The target is a ribosomal protein S18 acetylase RimI-like enzyme from Burkholderiaceae, and the binder is a 67-residue minibinder.

Target sequence: MTVEIREATYSDAETIARIHVLSWQAAYRGIMPEAFLERLFVEARLGMWQKSFQSGKLKVLLAYSDEAVVGWIAFGACRDADKDETWAEVEALYILPEFWRRGIGERLSESACSLLRSAGFSFVALWVLSENHRARGFYHRIGFDHDDSSKCITVGGTPLTEIRYRCSLMN

Starting binder sequence: KILSIEIFKYNNKTTIWVEYEDDDGKKHVAIFFKDPEGEWRVVEGYIDDNGIEYFYDDNDIYIRYLQ

In silico complex, binder last:
Amino acid sequence: MTVEIREATYSDAETIARIHVLSWQAAYRGIMPEAFLERLFVEARLGMWQKSFQSGKLKVLLAYSDEAVVGWIAFGACRDADKDETWAEVEALYILPEFWRRGIGERLSESACSLLRSAGFSFVALWVLSENHRARGFYHRIGFDHDDSSKCITVGGTPLTEIRYRCSLMN
Amino acid sequence: KILSIEIFKYNNKTTIWVEYEDDDGKKHVAIFFKDPEGEWRVVEGYIDDNGIEYFYDDNDIYIRYLQ
């Protein structure tokens, strides 16, 4: 299987939104309420992505298998209040479920980190649900470590905890 | 009070992004869109002091707008 990575543009917003919704429904089954996941609207996510591309603050890389987008990673400057301008953030990384465990997440992450390093960032952070053990294991394997920061959120009436992972771009 | 209204059109789809401030000075966002049946719907949220959008699901707050 050959995977090609390309930078997304505004015209990719609908594809990104569809993968976003499908990935949430698959990745968060058993963590978030099923009724909440089933009521997600691609059209609302499309609007969020259109706004994001208009702002220009995020960059998105797409992973292609043949001629189809199978996953993406979104990243930019870190938004966390305790981090300075040397910090970047991976805001989201999603891959269609049938394409999991094929090294695509690692390919996307490596490409994003290369661009972030070239842009002058020294560190990258991300937030992951504490109960998402598969994603936590993945980030740990590619070099991220938990920095003991956490925050509580509520999704569909369910309280969840996000924890922050970080990685140096300087090595 | 309304802070901004932005309209996005793509492939005959229209999404309306509205930012507004309530009487307490808190910033909010509303996204208007048509569902698959063609009915207008809204997803609402707030914008924190760092500019991060959090969207509600009826009575709940989403984590980060693109998470």

The structures and binding effects described here, though plausible, are all computed predictions, not measurements.

The first candidate carried three substitutions, F33L, I52L and D57F. It was far inferior to the starting design by the score, so the start remained the working design. In the start, F33 on strand 3 packed against the target's F41, E43 and A44, I52 on strand 5 lay on the target's R79, and D57 in a loop touched the target's F36. The variant had no reliable predicted pose, so its contacts could not be compared. Leucine lacks the flat aromatic ring of phenylalanine, which may have mattered at position 33, but the three changes were not separated.

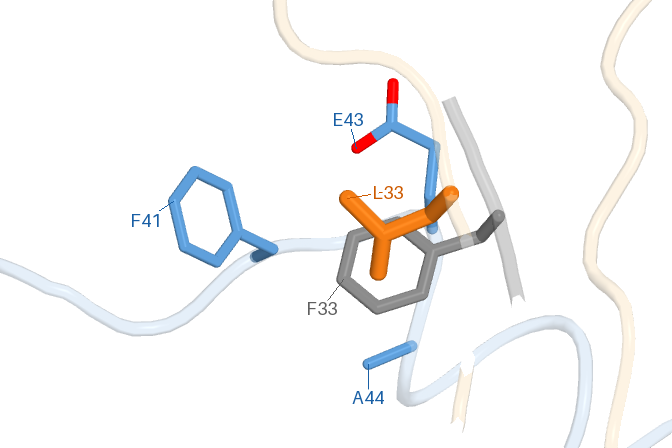
Close-up of F33L, with the old side chain in gray, the new one in orange and the target's F41, E43 and A44 in blue. Only one of the repeated predictions is pictured each time, with dashes for its possible hydrogen bonds; the text counts only contacts that most of the models share.

Next came E6Q + R64P + L66Q, which was computed to be strongly unfavorable, and the start was kept. On strand 1, E6 had paired its negative charge with the target's K51 and hydrogen-bonded to the target's Q54. In the C-terminal loop, R64 had a salt bridge to the target's E89 but lay near two like charges, R79 and K151, while the backbone of L66 hydrogen-bonded to the target's H20. This variant too lacked a trustworthy pose, and the contacts do not show which substitution did the harm.

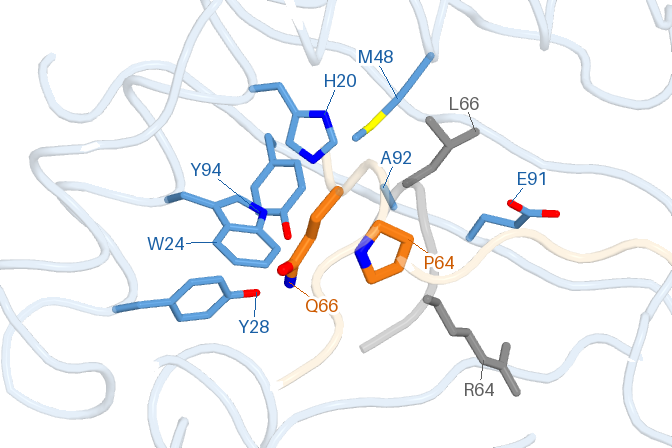
Close-up of L66Q and R64P, the variant laid onto the earlier design's pose, with target residues including H20, W24, M48 and E91.

The candidate E6Y + N11R + Q67F was neutral by the score, and none of it was carried forward. Y6 still packed on the target's K51 and Q54 but had given up the salt bridge. R11, in a loop, only grazed the target's E14, as N11 had. At the C-terminus, Q67 had hydrogen-bonded to the target's E162 and to the backbone of its W127; F67 instead packed on the target's H20, W49, L58, E91 and A92. Polar contacts had been exchanged for nonpolar ones, perhaps at roughly equal value.

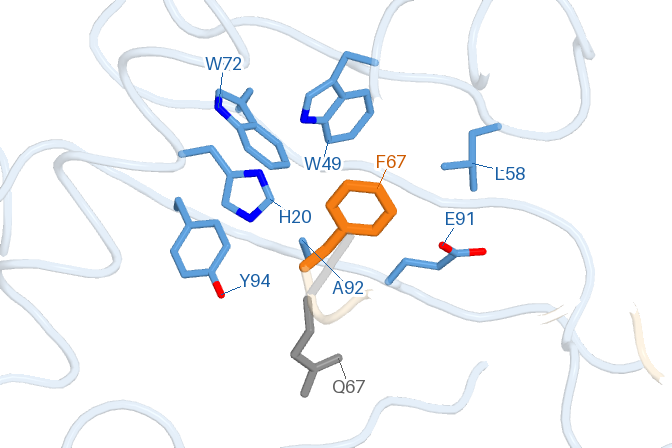
Close-up of Q67F, with target residues including H20, W49, L58, E91 and A92.

A single substitution followed on strand 1: Y10Q. It was computed to be favorable, and the working design now carried Q10. The binder's Y10 had packed on the target's S11 and hydrogen-bonded to its backbone. Q10 packed on the target's own Y10 and hydrogen-bonded to the backbone there. Nearby, the binder's N11 gained a hydrogen bond to the target's E14, and its K13 now packed on the target's E43. Glutamine is smaller than tyrosine yet still polar, which may have let this edge settle more closely.

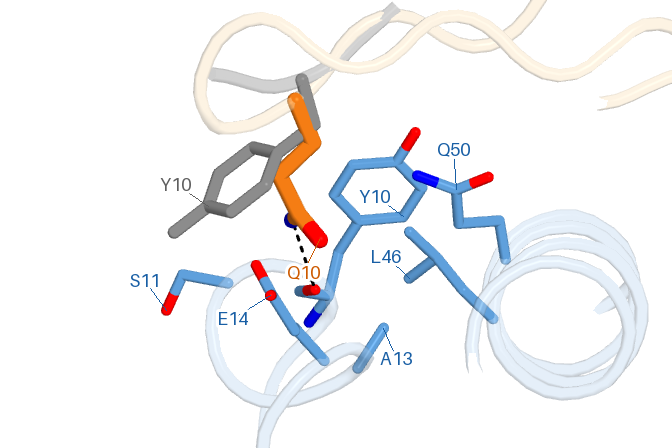
Close-up of Y10Q, with target residues including Y10, S11, E14 and Q50.

Y65F was then tried alone in the C-terminal loop. By the score it was no different from the working design, which stayed unchanged. Y65 had packed on the target's E162, whereas F65 turned to the target's H20 and M48. Elsewhere, the binder's D57 lost a hydrogen bond to the backbone of the target's G156. The new nonpolar contact was probably offset by what was lost.

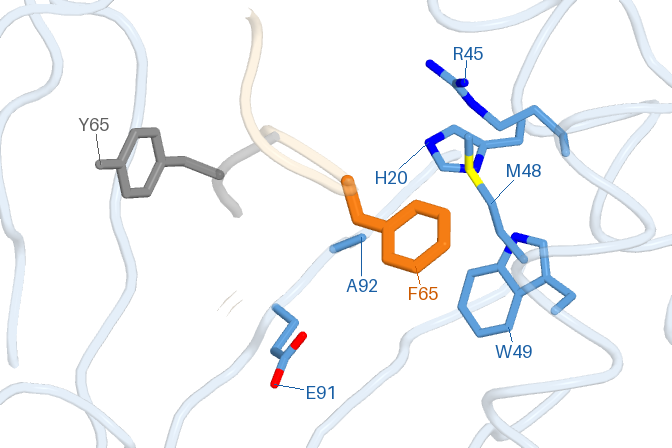
Close-up of Y65F, the old binder laid onto the new pose, with target residues including H20, M48 and W49.

With F8S + R41L + R64K, the candidate was much inferior by the score, and the working design stood. F8, on strand 1, had packed across the target's Y10, Q50, K51 and Q54. R41, on strand 4, had lain on the target's F41, and R64 had made only marginal contact with the target's M48. No dependable pose was predicted for the variant. Serine is far too small to replace a phenylalanine that covers four residues, a likely part of the loss, though the other two changes cannot be excluded.

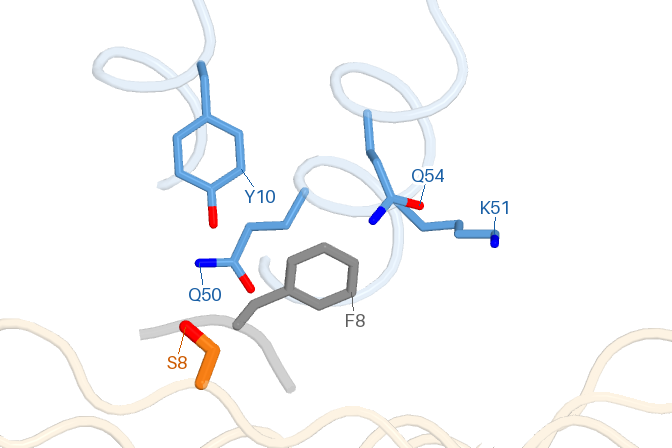
Close-up of F8S, the variant laid onto the earlier design's pose, with the target's Y10, Q50, K51 and Q54.

P36V + D57R + Y65D altered three loop positions. The combination was computed to be highly unfavorable and was dropped. D57 had formed a salt bridge with the target's R39; R57 set a second positive charge beside it, so repulsion is a reasonable suspicion. V36 kept only a trace of contact with the target's E43 where P36 had packed on its F41, and D65 merely brushed the target's H20, E91 and A92. New contacts from the binder's Q10 and L66 did not make up for this.

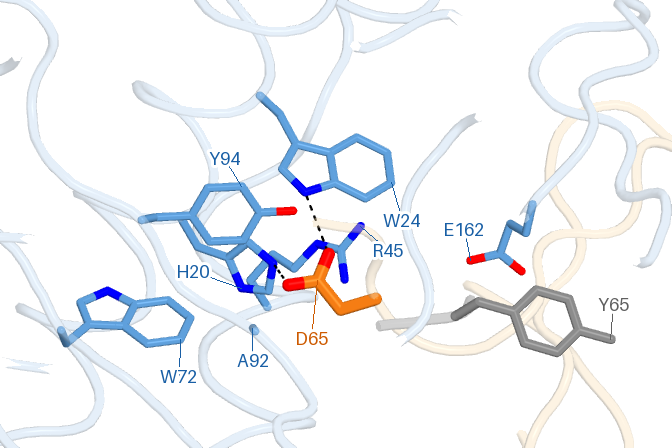
Close-up of Y65D, with target residues including H20, A92, Y94 and E162.

The next candidate, I52N + Y65F + L66P, was superior by the score, and all three substitutions joined Y10Q in the working design. N52 touched the target's R79 less than I52 had. F65 packed on the target's M48 and W49, and its backbone hydrogen-bonded to R79. L66 had packed only on the target's E91, while P66 reached W49 and L58 as well. Some contacts from the binder's W17, D57 and D60 were lost. Since Y65F had been neutral alone, the gain probably came from the other two substitutions or from the combination; the added nonpolar contact at position 66 is one plausible source.

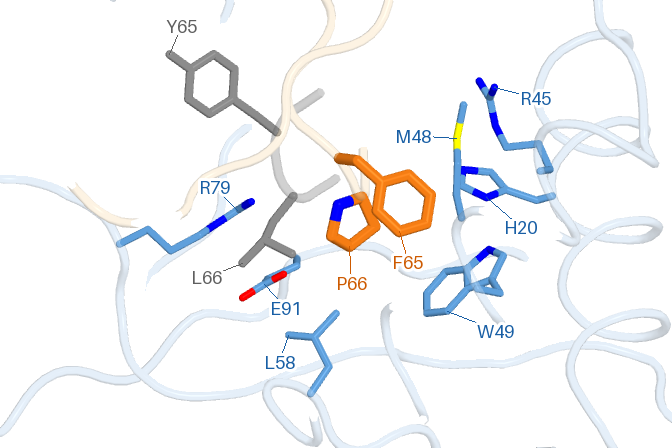
Close-up of L66P and Y65F, the old binder laid onto the new pose, with target residues including M48, W49, L58, R79 and E91.

N11R + D58Q + P66H was inferior by the score, so the working design did not change. R11 lost the hydrogen bond that N11 had made to the target's E14. Q58 kept a hydrogen bond to the target's R39, but not the salt bridge of D58. H66 no longer packed on the target's W49 and L58, making only faint contact with R79, E91 and A92. Replacing proline with a more polar side chain beside nonpolar residues may have contributed, but the effects were not isolated.

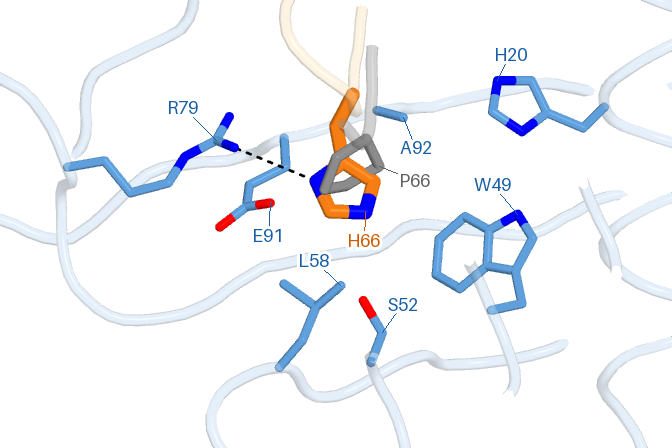
Close-up of P66H, with target residues including W49, L58, R79, E91 and A92.

In F33H + E53K + D57E, two substitutions fell on strands and one in a loop. The result was computed to be very unfavorable, and nothing was kept. H33 touched the same target residues as F33 had, F41, E43 and A44, and E57 even gained a salt bridge with the target's R45. K53 had no lasting contact. The binder's Q67, which had not been changed, lost its hydrogen bonds to the target's H20, W24 and E162. Histidine is more polar than phenylalanine, but these contacts do not explain so large a loss.

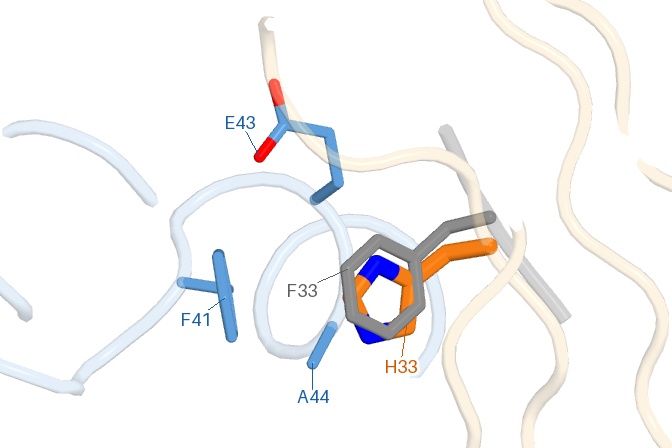
Close-up of F33H, with the target's F41, E43 and A44.

I31L + I61D + R64P was tested next and was computed to be favorable; the working design took up all three. On strand 3, L31 packed on the target's A44 and G47 where I31 had packed on its M48. D61 replaced nonpolar contacts to the target's T154 and V155 with a salt bridge to R39 and packing on F36 and G156. R64 had been paired with the target's D80 and E89 but crowded by its R79 and K151. P64 packed on the target's W24 and V155, and its backbone hydrogen-bonded to R45. The new charge pair at D61 and the relief of like charges at position 64 are both plausible contributors, though neither was tested alone.

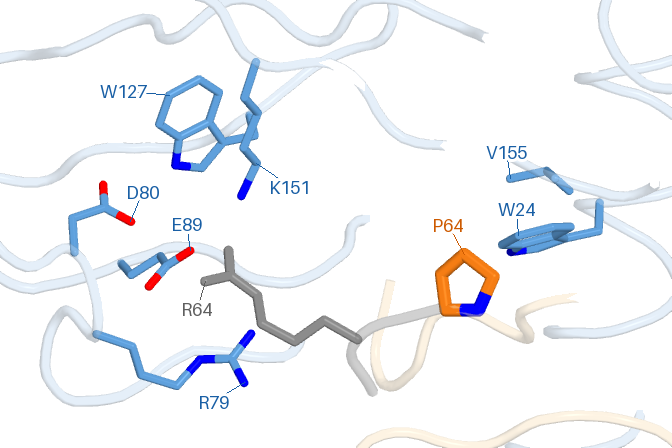
Close-up of R64P, with target residues including W24, R79, D80, E89, K151 and V155.

E6Q, now made alone, left the score about where it was and was not adopted. Q6 lost the salt bridge to the target's K51 but kept the hydrogen bond to its Q54. The binder's E19, on the neighboring strand 2, formed a salt bridge with K51 instead, which may have compensated.

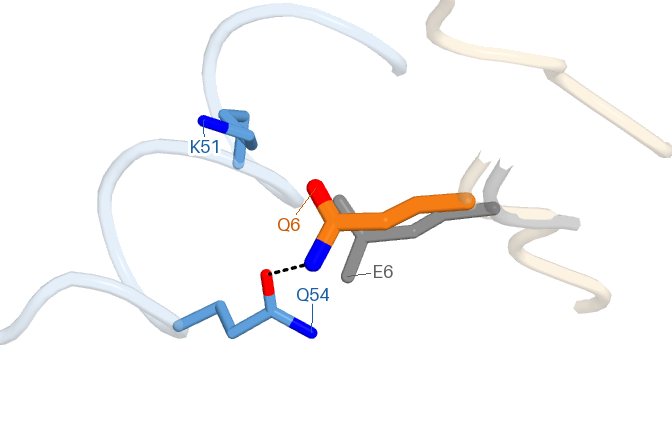
Close-up of E6Q, with the target's K51 and Q54.

The candidate T15S + P36S + I63L proved inferior by the score, and the working design was retained. On strand 2, T15 had packed on the target's G47 and hydrogen-bonded to its Q50; S15 kept only weak contact there. S36 gave up packing on the target's F41 and E43 for a backbone hydrogen bond to E43. L63 did gain packing on the target's W24 and V155. The binder's D57 and D61, however, both lost their salt bridges to the target's R39. Serine's smaller size could account for the lost packing at 15 and 36.

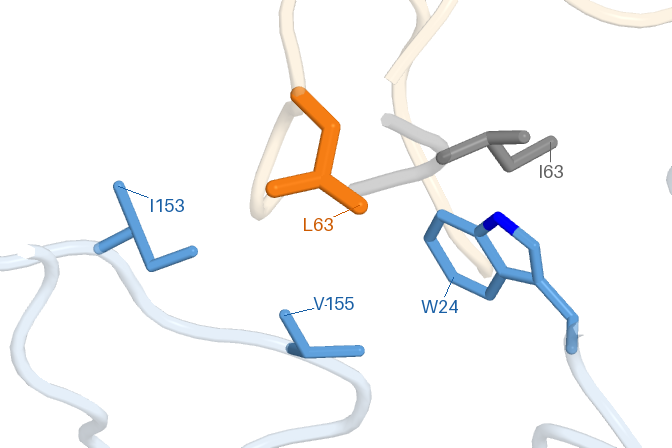
Close-up of I63L, the old binder laid onto the new pose, with the target's W24, I153 and V155.

E6Q + T15S + V29I was computed to be far less favorable than the working design and was rejected. No clear pose emerged. Because E6Q alone had been neutral, suspicion falls on T15S, V29I or the combination. V29, on strand 3, had no steady contact with the target, so the contacts offer no reason for it to matter.

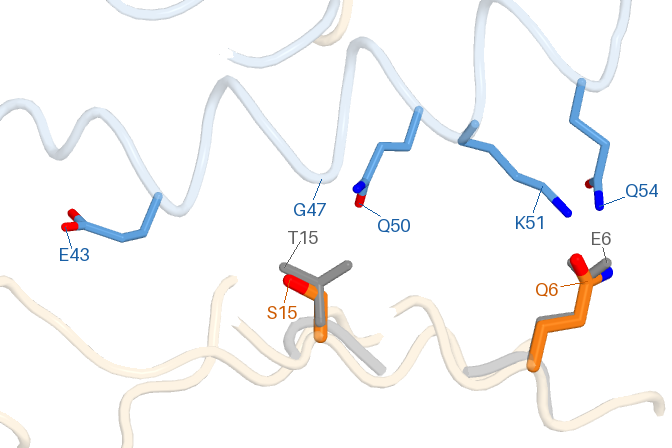
Close-up of T15S and E6Q, the variant laid onto the earlier design's pose, with target residues including G47, Q50, K51 and Q54.

F55Q, a lone substitution on strand 5, was greatly inferior by the score, leaving the working design as it was. F55 had packed on the target's M48, and Q55 made only slight contact with M48 and R45. The binder's D57 and D61 also lost their salt bridges to the target's R39. A polar amide is a poor substitute for an aromatic ring against methionine, which probably explains part of the drop.

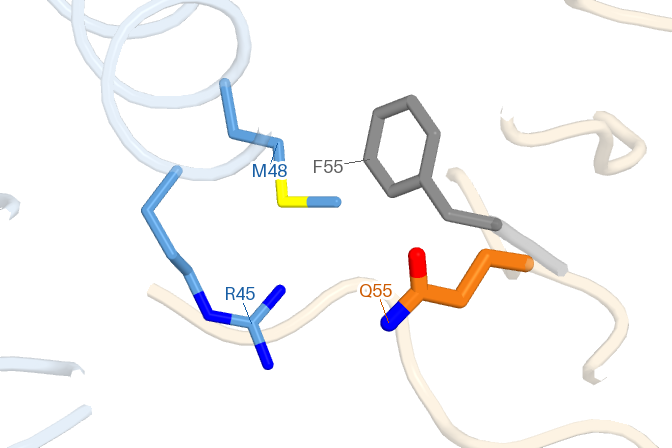
Close-up of F55Q, with the target's R45 and M48.

N52I + N59D + P66A returned position 52 to its original isoleucine and altered two loop residues. It was computed to be severely unfavorable, and the working design held. N52 and N59 had made only slight contact, with the target's R79 and R39 respectively, whereas P66 had packed on its W49, L58 and E91. The variant's pose was too uncertain to interpret. Alanine offers less surface than proline, a possible factor at position 66.

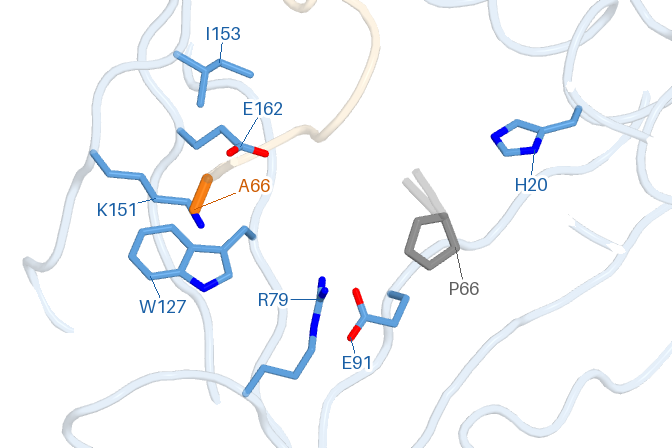
Close-up of P66A, the variant laid onto the earlier design's pose, with target residues including H20, R79, E91 and E162.

E6I, a single substitution, was inferior by the score and was not kept. I6 still packed on the target's K51, but the salt bridge to K51 and the hydrogen bond to Q54 were gone. The binder's E19 again paired with K51, yet this time the score fell. Isoleucine cannot form the hydrogen bond that glutamine had preserved, a likely reason for the difference.

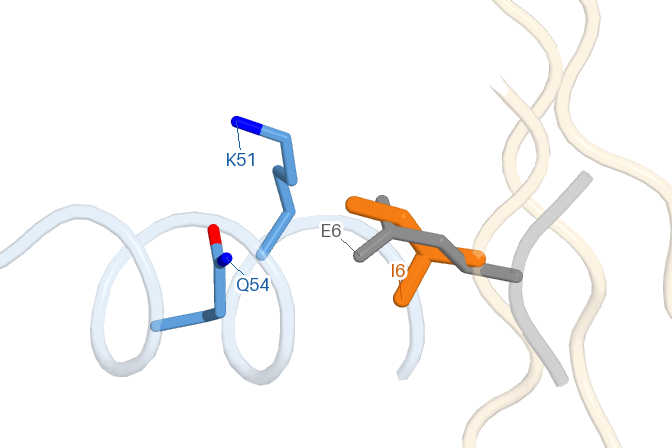
Close-up of E6I, with the target's K51 and Q54.

E6R + F8L + F33H was far inferior by the score, and the working design again stood. R6 would have placed a positive charge near the target's K51, L8 would have removed an aromatic ring from the patch around the target's Y10, and H33 would have faced the target's F41. With no firm pose, the damage cannot be divided among them, though like charges at position 6 are a fair suspicion.

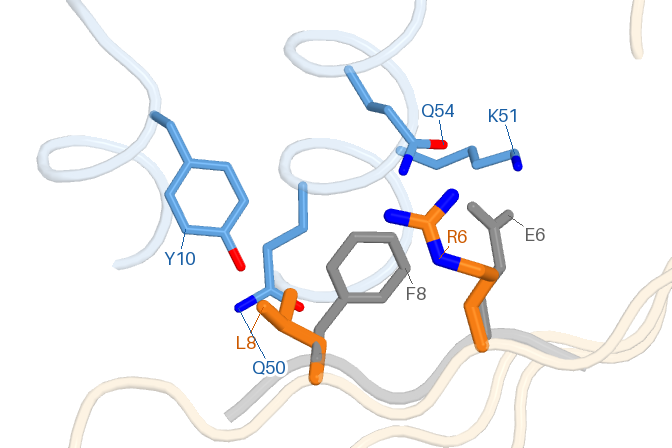
Close-up of F8L and E6R, the variant laid onto the earlier design's pose, with the target's Y10, Q50, K51 and Q54.

The best design overall was therefore the working design with Y10Q, I31L, I52N, I61D, R64P, Y65F and L66P, computed to be far more favorable than the start.

Final binder sequence: KILSIEIFKQNNKTTIWVEYEDDDGKKHVALFFKDPEGEWRVVEGYIDDNGNEYFYDDNDDYIPFPQ

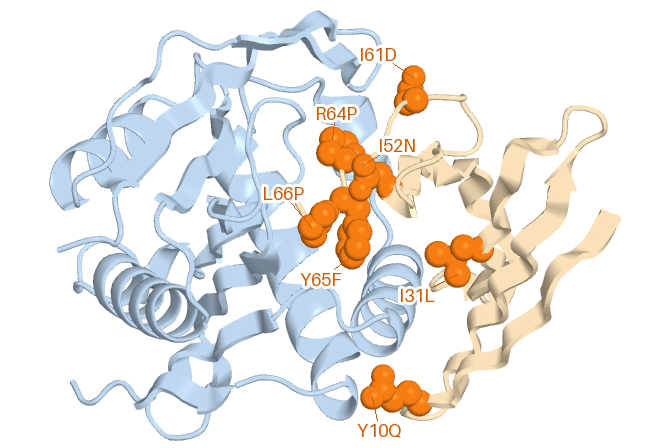
The whole final complex, with the target in pale blue, the binder in pale orange and the side chains that differ from the start as orange spheres.

For this target, the predictions favor a binder that holds a few aromatic anchors and matches charge around them. The clearest anchor is F55 against the target's M48, since changing it alone was very costly. F8, over the target's Y10, Q50, K51 and Q54, and F33, over its F41, E43 and A44, look similar: every candidate that replaced either scored far worse, though always alongside other changes.

On strand 1, position 10 favors glutamine over tyrosine, a result seen in isolation. Position 6 needs a side chain that can hydrogen-bond near the target's K51 and Q54: glutamate and glutamine scored alike, isoleucine scored worse, and arginine appeared only in a failed combination.

Around the target's R39, the predictions favor acids. D61 arrived with a successful combination, and every candidate that replaced D57 failed badly, even one that kept its charge as glutamate, but never as a single change. A positive charge there is best avoided.

In the C-terminal loop, prolines at 64 and 66 and phenylalanine at 65 suit the nonpolar surface that includes the target's W24, M48, W49 and L58. The support is less direct: the prolines succeeded only in combinations, R64P had also appeared in an early failure, and Y65F alone was neutral. Glutamine, histidine and alanine at position 66 all appeared in candidates that lost. T15 is also better left alone, since both candidates with serine there scored worse, though neither tested it singly.